# Mutating a nanobody against a bacterial Hpt domain

The target was a bacterial Hpt domain-containing protein.

Target sequence: MDLKELGENLGLELDEFVEIVKLFVSTADSDIEKIKNAIWKKDAESASEAAHSLKGSAGNLGFMEMSDIALNAEKNASDNNLTGFEDVTKILTEKLNEVKSLLQKL

Starting nanobody, numbered sequentially along the chain: QVQLQESGGGLVQPGGSLRLSCAASGSLNEGTLVGWYRQVPGKERELVATITGDSDTSFADSARGRFTISRGNAKNTVYLQMNNLKPEDTAVYYCWSYDLSRPNGRTWGQGTQVTVSS

Co-folded model of the target and the binder:
Amino acid sequence: MDLKELGENLGLELDEFVEIVKLFVSTADSDIEKIKNAIWKKDAESASEAAHSLKGSAGNLGFMEMSDIALNAEKNASDNNLTGFEDVTKILTEKLNEVKSLLQKL
Amino acid sequence: QVQLQESGGGLVQPGGSLRLSCAASGSLNEGTLVGWYRQVPGKERELVATITGDSDTSFADSARGRFTISRGNAKNTVYLQMNNLKPEDTAVYYCWSYDLSRPNGRTWGQGTQVTVSS
Repeated sequence: MDLKELGENLGLELDEFVEIVKLFVSTADSDIEKIKNAIWKKDAESASEAAHSLKGSAGNLGFMEMSDIALNAEKNASDNNLTGFEDVTKILTEKLNEVKSLLQKL
Repeated sequence: QVQLQESGGGLVQPGGSLRLSCAASGSLNEGTLVGWYRQVPGKERELVATITGDSDTSFADSARGRFTISRGNAKNTVYLQMNNLKPEDTAVYYCWSYDLSRPNGRTWGQGTQVTVSS
């Protein structure tokens, strides 16, 4: 995964894209936390809303693996099915940590 | 669809100050980055400063220590305070935003001219 290449695909200079990715990391952390809280509360609607948000922001920036995971989570939550969501949040957190690592290497 | 309108540009002597304003047509949400670019004709644009919904800020090296960026109370206005201006700060300054929730979420204002000359 190469932030310069991803930014270029969106018509953004690297310095622009880096600031946008920093914003994404913050909002993605929040969305993942909302999903965790929704698991605790057994609140599938809240989980679906947070997954929908993460799917959109990740997909718009080209983080397609995270977007695909979030899409599947959104669909399952929309069917009132939170089975396996603890593992989903763990995987999403790992993917987000990979993005954070790319920012640190700049 | 958010639209951005810049104001506050003008002619100023070296060492002077200007405050640029960027008004959005609607509220800027938490998933939006707002900032300022400047462009000298014939050169690539330069990111000057950014601010997030949580008021985290970032500055280019050329601006650090002389410029500040802030949000207005209504959360639909962003300010760039420029102090100790130099001739090399002469440029068209554009307000800019990026909305994470939209494909191609970038929006630009029309620009405001800042001229620093004796």

Every structure and outcome here was computed by a prediction model, and none has been tested in the lab.

## Y98L

Tyr98, in the nanobody's CDR3 loop, lay against a hydrophobic patch formed by the target's Leu12, Ile20 and Leu61. Changing it to leucine was predicted to be severely damaging. The model could no longer place the nanobody with confidence. Leucine is hydrophobic too, so the patch probably needed the reach or flat face of a ring.

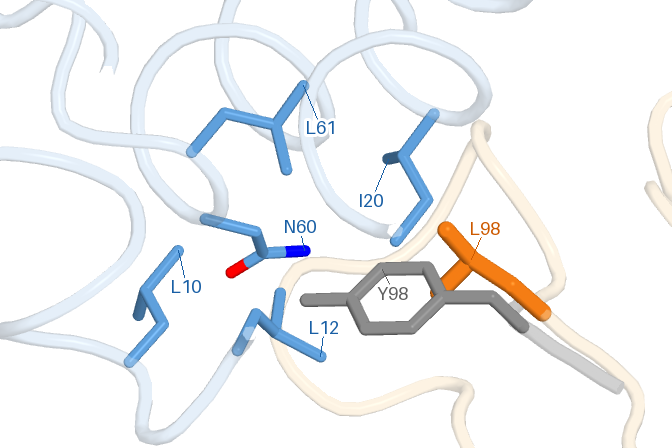
Y98L near the target's Leu12, Ile20 and Leu61, with the old side chain in gray, the new one in orange and target residues in blue. Here and below, any dashes link polar atoms that lie close in one sampled model; the text counts only contacts that most of the models share.

## P103V

Further along CDR3, Pro103 rested on the target's Asn60. A valine here was predicted to be tolerated, though with no gain to justify keeping it. Val103 only grazed Asn60, which suggested that neither the proline's packing nor its rigid ring was essential.

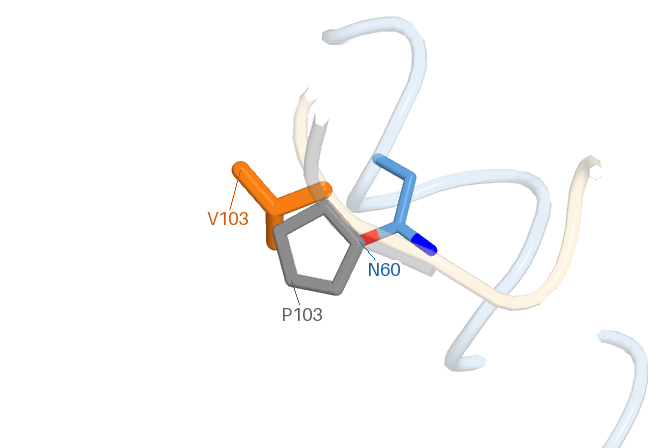
P103V beside the target's Asn60.

## L100Y + P103S

Leu100 in CDR3 nestled among the target's Leu23, Phe24, Thr27 and Leu61, while its backbone hydrogen bonded to Asn60. This mutant made it a tyrosine and also changed Pro103, another partner of Asn60, to serine.

Computed binding went down sharply, and no reliable binding mode emerged. Tyrosine may have been too bulky for the leucine's site, but its effect could not be separated from the serine's.

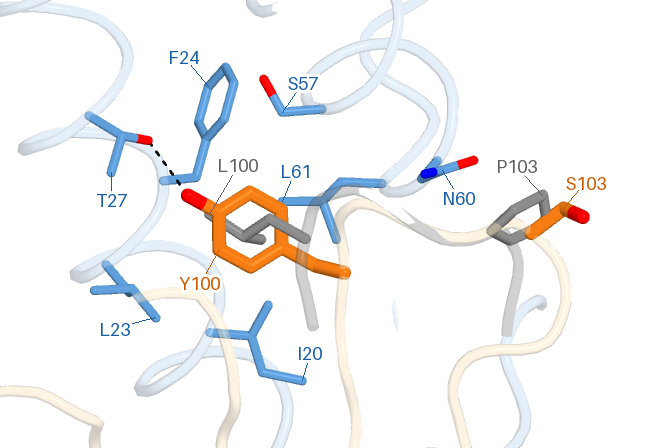
L100Y + P103S with the target's Leu23, Phe24, Thr27, Asn60 and Leu61.

## S58P

Ser58 in CDR2 made a hydrogen bond to the target's Glu19. With proline in its place, the mutant performed about as well in silico as the starting design and was not kept. Pro58 had no lasting contact with the target. The lost bond had apparently been worth little, as is common when water can satisfy both partners.

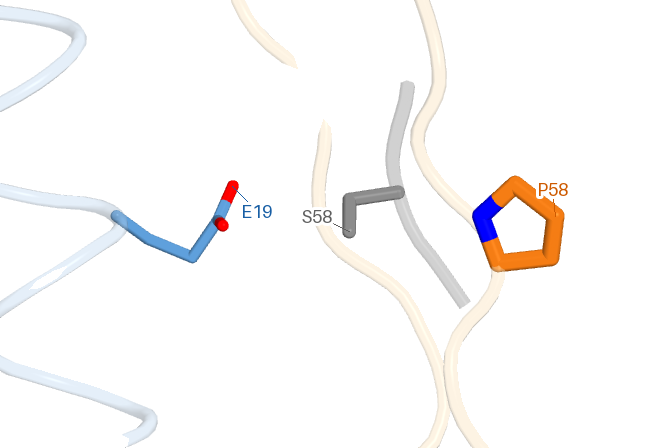
S58P beside the target's Glu19.

## L100W

Here the nanobody's Leu100, with its contacts to the target's Leu23, Phe24, Thr27 and Leu61, was changed on its own to tryptophan. The result was a large predicted loss, with the complex too uncertain to interpret. The likely problem was fit, since a hollow that suits leucine may have no room for a rigid double ring.

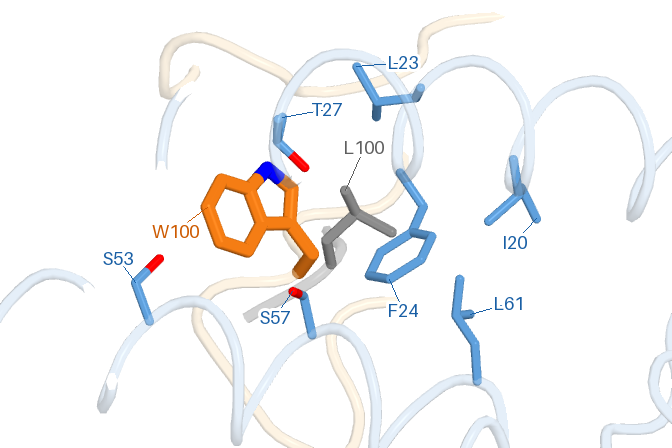
L100W among the target's Leu23, Phe24, Thr27 and Leu61.

## Y98Q

Glutamine replaced the CDR3 tyrosine that covered the target's Leu12, Ile20 and Leu61. This was expected to reduce affinity greatly, and the model found no convincing way to dock the mutant. A flexible side chain ending in a polar amide was presumably a poor cover for such a greasy surface.

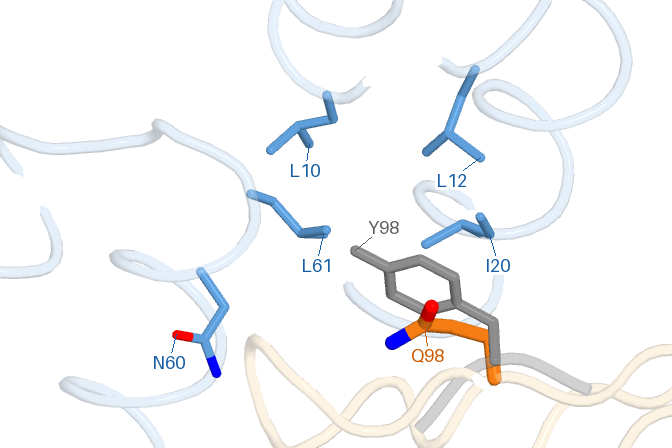
Y98Q with the target's Leu12, Ile20 and Leu61.

## L33E + P103E

Leu33 in CDR1 leaned on the target's Glu19 and Ile20, and Pro103 in CDR3 on its Asn60. Both became glutamate.

The pair underperformed badly in silico and left the nanobody's position unresolved. Glu33 would have put a negative charge beside the target's Glu19 while removing a hydrophobic partner for Ile20. That was a plausible cause, although neither mutation was tried alone.

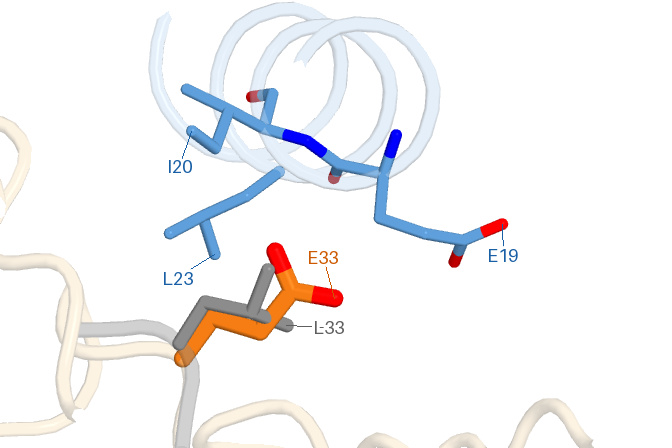
L33E near the target's Glu19, Ile20 and Leu23.

## Y98I

Isoleucine was next in place of the nanobody's Tyr98, facing the target's Leu12, Ile20 and Leu61. Computed binding fell steeply, with no dependable structure for the complex. Together with the leucine result, this suggested that hydrophobicity was not enough: both branched side chains are shorter than tyrosine and lack its broad face.

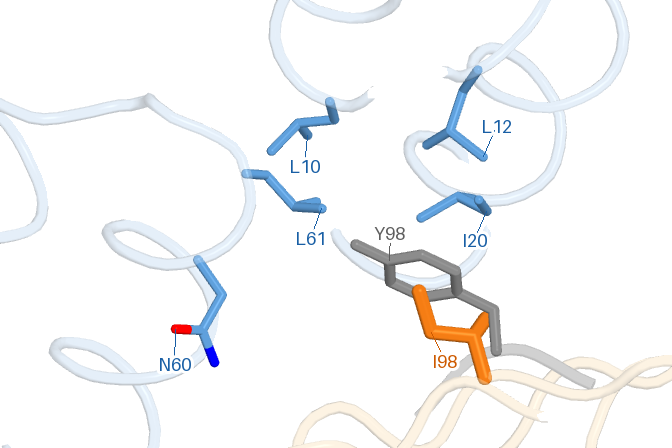
Y98I with the target's Leu12, Ile20 and Leu61.

## L100P

The nanobody's Leu100 used its side chain to reach the target's Leu23, Phe24, Thr27 and Leu61, and its backbone to bond with Asn60. Proline at this position was predicted to be highly damaging, and the mutant did not settle convincingly on the target. Proline would fill less of the hollow, and it also restricts the backbone and removes its NH group. It may therefore have disturbed both kinds of contact.

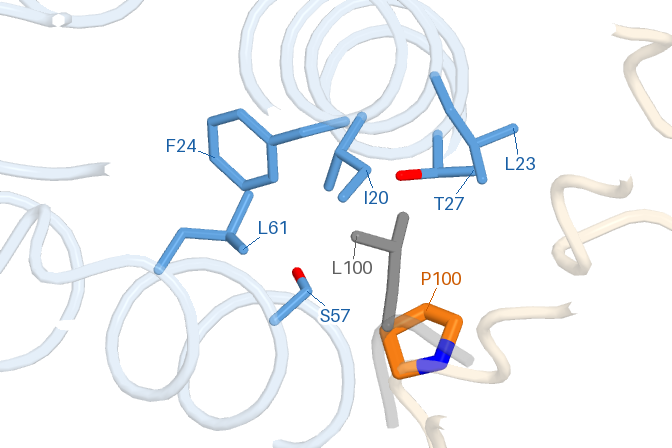
L100P among the target's Leu23, Phe24, Thr27 and Leu61.

## Y98N

This mutant exchanged the nanobody's Tyr98 for asparagine over the target's Leu12, Ile20 and Leu61. A large predicted loss followed, again without a trustworthy binding mode. Being both short and polar, asparagine probably offered the patch neither coverage nor compatible chemistry. The starting design remained the best design so far.

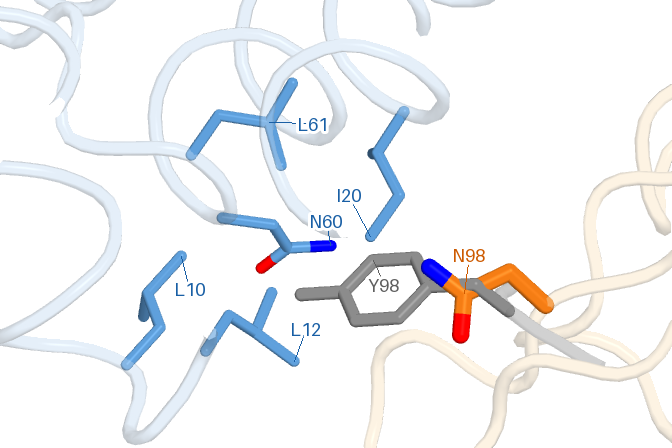
Y98N with the target's Leu12, Ile20 and Leu61.

## T50V

Thr50 in CDR2 sat against the target's Glu19. Valine has almost the same shape, with a methyl group in place of the hydroxyl. The swap was predicted to be advantageous, and this mutant became the best design so far.

Val50 kept the contact with Glu19, and the nanobody's Leu33 now also packed against the target's Leu23. Glutamate has a nonpolar stem below its charged tip, and valine may have suited that stem better or helped Leu33 settle.

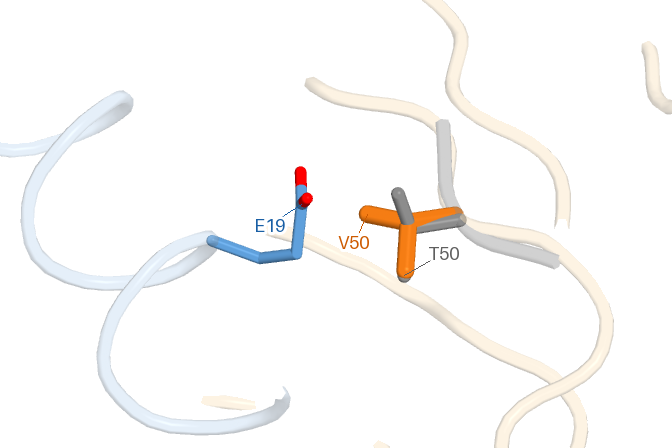
T50V beside the target's Glu19.

## S101D

Ser101 in CDR3 only brushed the target's Asn60. Changing it to aspartate in the T50V design was expected to reduce affinity, and the mutation was dropped.

Asp101 brushed Asn60 just as lightly, and the nanobody's Arg106 gained packing against the target's Glu16, so the contacts did not explain the loss. Extra negative charge may have been unwelcome near an already acidic target.

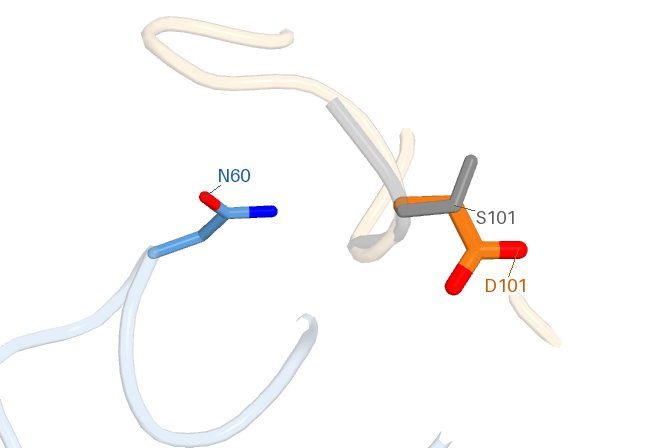
S101D beside the target's Asn60.

## Y98Q on the T50V background

Glutamine was tried again at position 98, now with Val50 present and Tyr98 still resting on the target's Leu12, Ile20 and Leu61. The mutant underperformed the best design so far by a wide margin in silico and could not be placed reliably. The predicted gain in CDR2 apparently could not make up for losing the ring in CDR3.

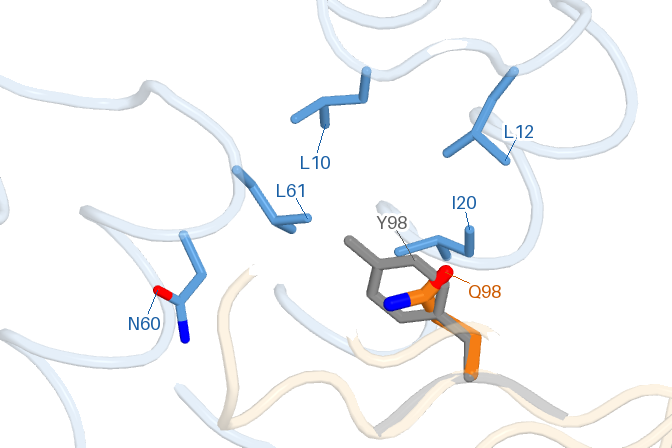
Y98Q near the target's Leu12, Ile20 and Leu61.

## T32M + P103Y

Thr32 in CDR1 made only glancing contact with the target's Leu23, while Pro103 in CDR3 lay on its Asn60. They became methionine and tyrosine, respectively. Computed binding hardly moved, and neither mutation was carried forward.

Met32 still only skimmed Leu23, whereas Tyr103 packed against both Asn60 and the target's Leu10. Both positions seemed to have room for larger side chains, but the added contact brought no net benefit to the pair.

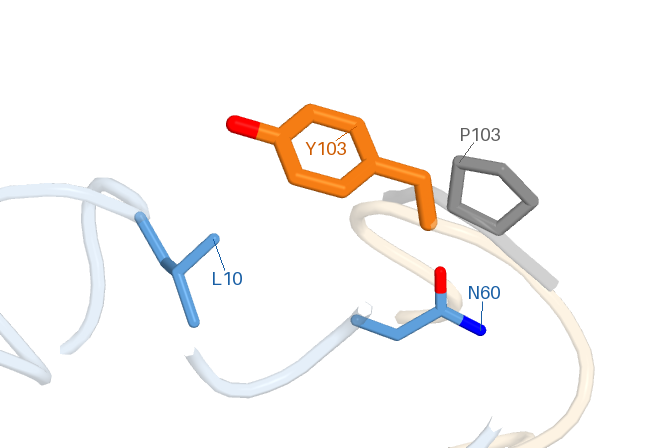
P103Y with the target's Leu10 and Asn60.

## G31Y

With no side chain, Gly31 in CDR1 made only faint contact with the target's Leu23 and Thr27. A tyrosine here was expected to enhance affinity, and it joined Val50 in the best design so far.

The new ring packed against the target's Thr27, and the tyrosine hydrogen bonded to the target's Asp31. It probably helped by filling unused space with a side chain that offers both a packing surface and a polar tip. The predicted gain came even though the nanobody's framework Glu44 moved close to the target's like-charged Glu13.

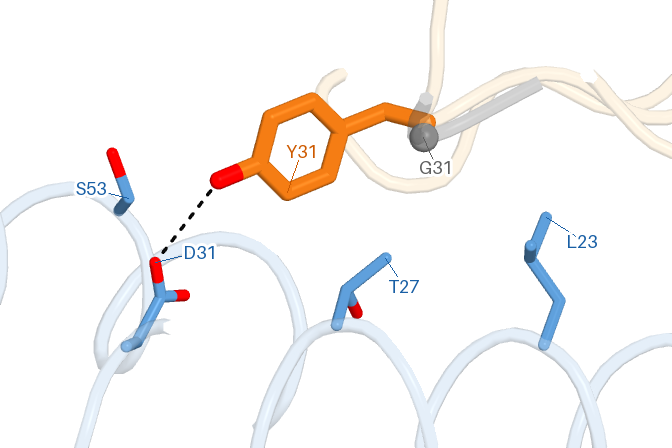
G31Y with the target's Leu23, Thr27, Asp31 and Ser53.

## W96I + P103Q

Trp96 in CDR3 pressed against the target's Glu16 and Ile20. It became isoleucine, while Pro103, next to the target's Asn60, became glutamine. The combination was predicted to be very damaging, and it gave no credible complex.

Loss of the large tryptophan ring was the likelier cause, since position 103 had accepted other residues. The two mutations were not tested separately, though.

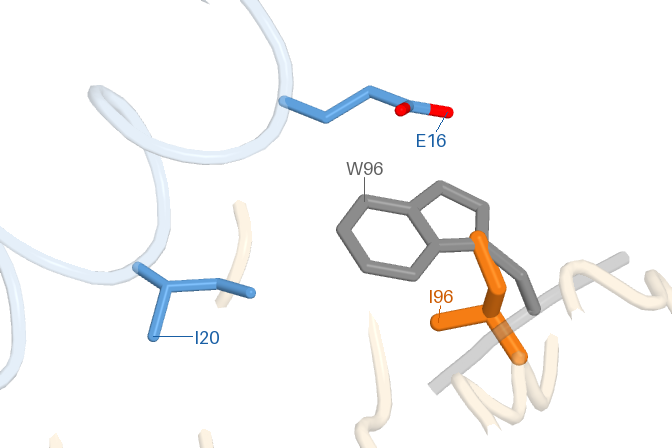
W96I with the target's Glu16 and Ile20.

## D99N

Asp99 sat in CDR3 between Tyr98 and Leu100 but had no persistent contact with the target. Neutralizing it to asparagine was predicted to be tolerated, with no real change, so the aspartate stayed. Asn99 did not engage the target either, and the charge at this position seemed to matter little.

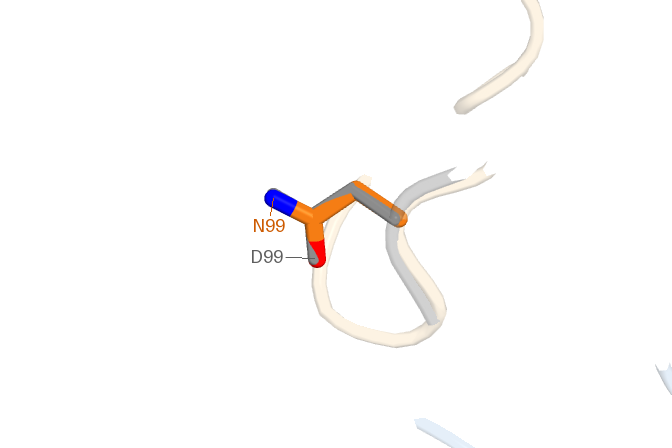
Close-up of D99N, with no target residue near enough to be drawn.

## Y98P + P103A

This mutant put proline in place of the nanobody's Tyr98, which covered the target's Leu12, Ile20 and Leu61, and alanine in place of Pro103, which met Asn60. Computed binding went down a long way.

The nanobody adopted a different pose, in which Pro98 lay against Asn60 and Ala103 had no regular partner on the target. Position 98 had thus left the hydrophobic patch. That fitted the earlier signs that a ring anchored the loop there, although the alanine may also have contributed.

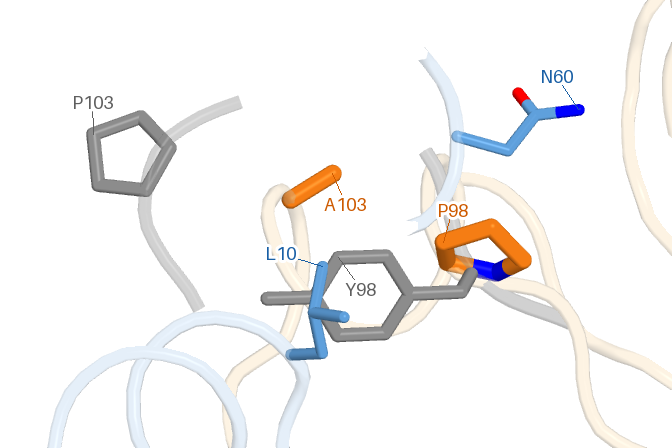
Y98P + P103A with the target's Leu10 and Asn60.

## Y98F + S101R

Tyr98, on the target's Leu12, Ile20 and Leu61, became phenylalanine, and Ser101, just within reach of the target's Asn60, became arginine. The double mutant outperformed the best design so far in silico, and both mutations were kept.

Phe98 covered the same patch as the tyrosine, suggesting that the ring mattered and the hydroxyl was dispensable. Arg101 formed a backbone hydrogen bond to Asn60. Meanwhile, the nanobody's Pro103 stopped packing on Asn60, and its Leu47 lost a backbone hydrogen bond to the target's Asp15.

Phenylalanine may have suited the nonpolar patch better, and arginine's positive charge may have suited the acidic target. Because they arrived together, neither could be credited with the predicted gain.

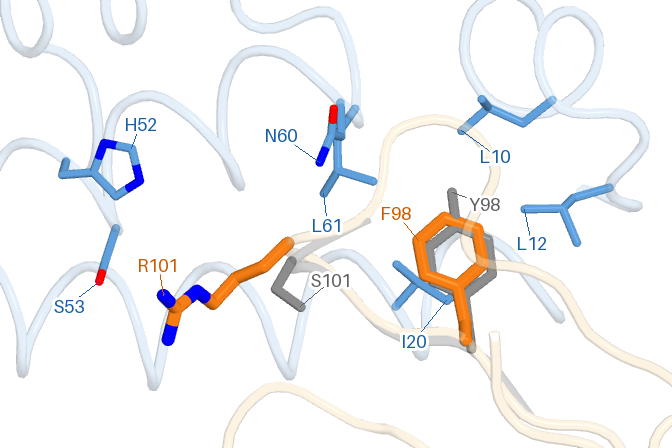
Y98F + S101R with the target's Leu12, Ile20, Asn60 and Leu61.

## The resulting design

The best design overall carried G31Y + T50V + Y98F + S101R. Its computed binding was far better than that of the starting nanobody, and its interface was modelled with confidence.

Final sequence: QVQLQESGGGLVQPGGSLRLSCAASGSLNEYTLVGWYRQVPGKERELVAVITGDSDTSFADSARGRFTISRGNAKNTVYLQMNNLKPEDTAVYYCWSFDLRRPNGRTWGQGTQVTVSS

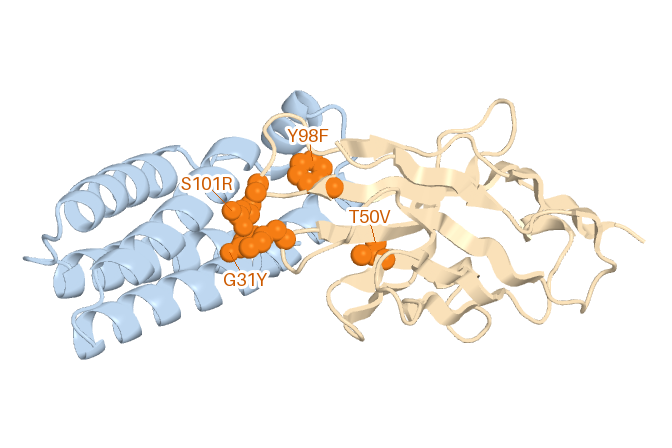
The whole final complex, with the target in pale blue, the nanobody in pale orange and the side chains that differ from the start as orange spheres.

## What this target wants from a binder

Above all, the predictions favor well-fitted hydrophobic side chains in CDR3. They call for an aromatic ring at position 98, phenylalanine or tyrosine, over the target's Leu12, Ile20 and Leu61. At position 100 they favor leucine, in the hollow lined by the target's Leu23, Phe24, Thr27, Ser57 and Leu61. The nanobody's Trp96 and Leu33 also meet the target's Ile20 and look worth keeping, though each was changed only in a double mutant.

Around that core, the models prefer a tyrosine at position 31, reaching the target's Thr27 and Asp31, and a valine at position 50 against its Glu19. Backbone hydrogen bonds from positions 100 to 102 hold the loop to the target's Asn60, and the nanobody's Arg45 forms a salt bridge with the target's Glu16. Arginine at 101 is supported only in combination with Phe98. Positions 32, 58, 99 and 103 appear more forgiving, but the changes tolerated there brought no predicted gain.

The predictions argue against non-aromatic residues at 98, proline or bulky rings at 100, and aspartate at 101. Less certainly, they also discourage shrinking Trp96 or placing a negative charge at position 33, next to the target's Glu19.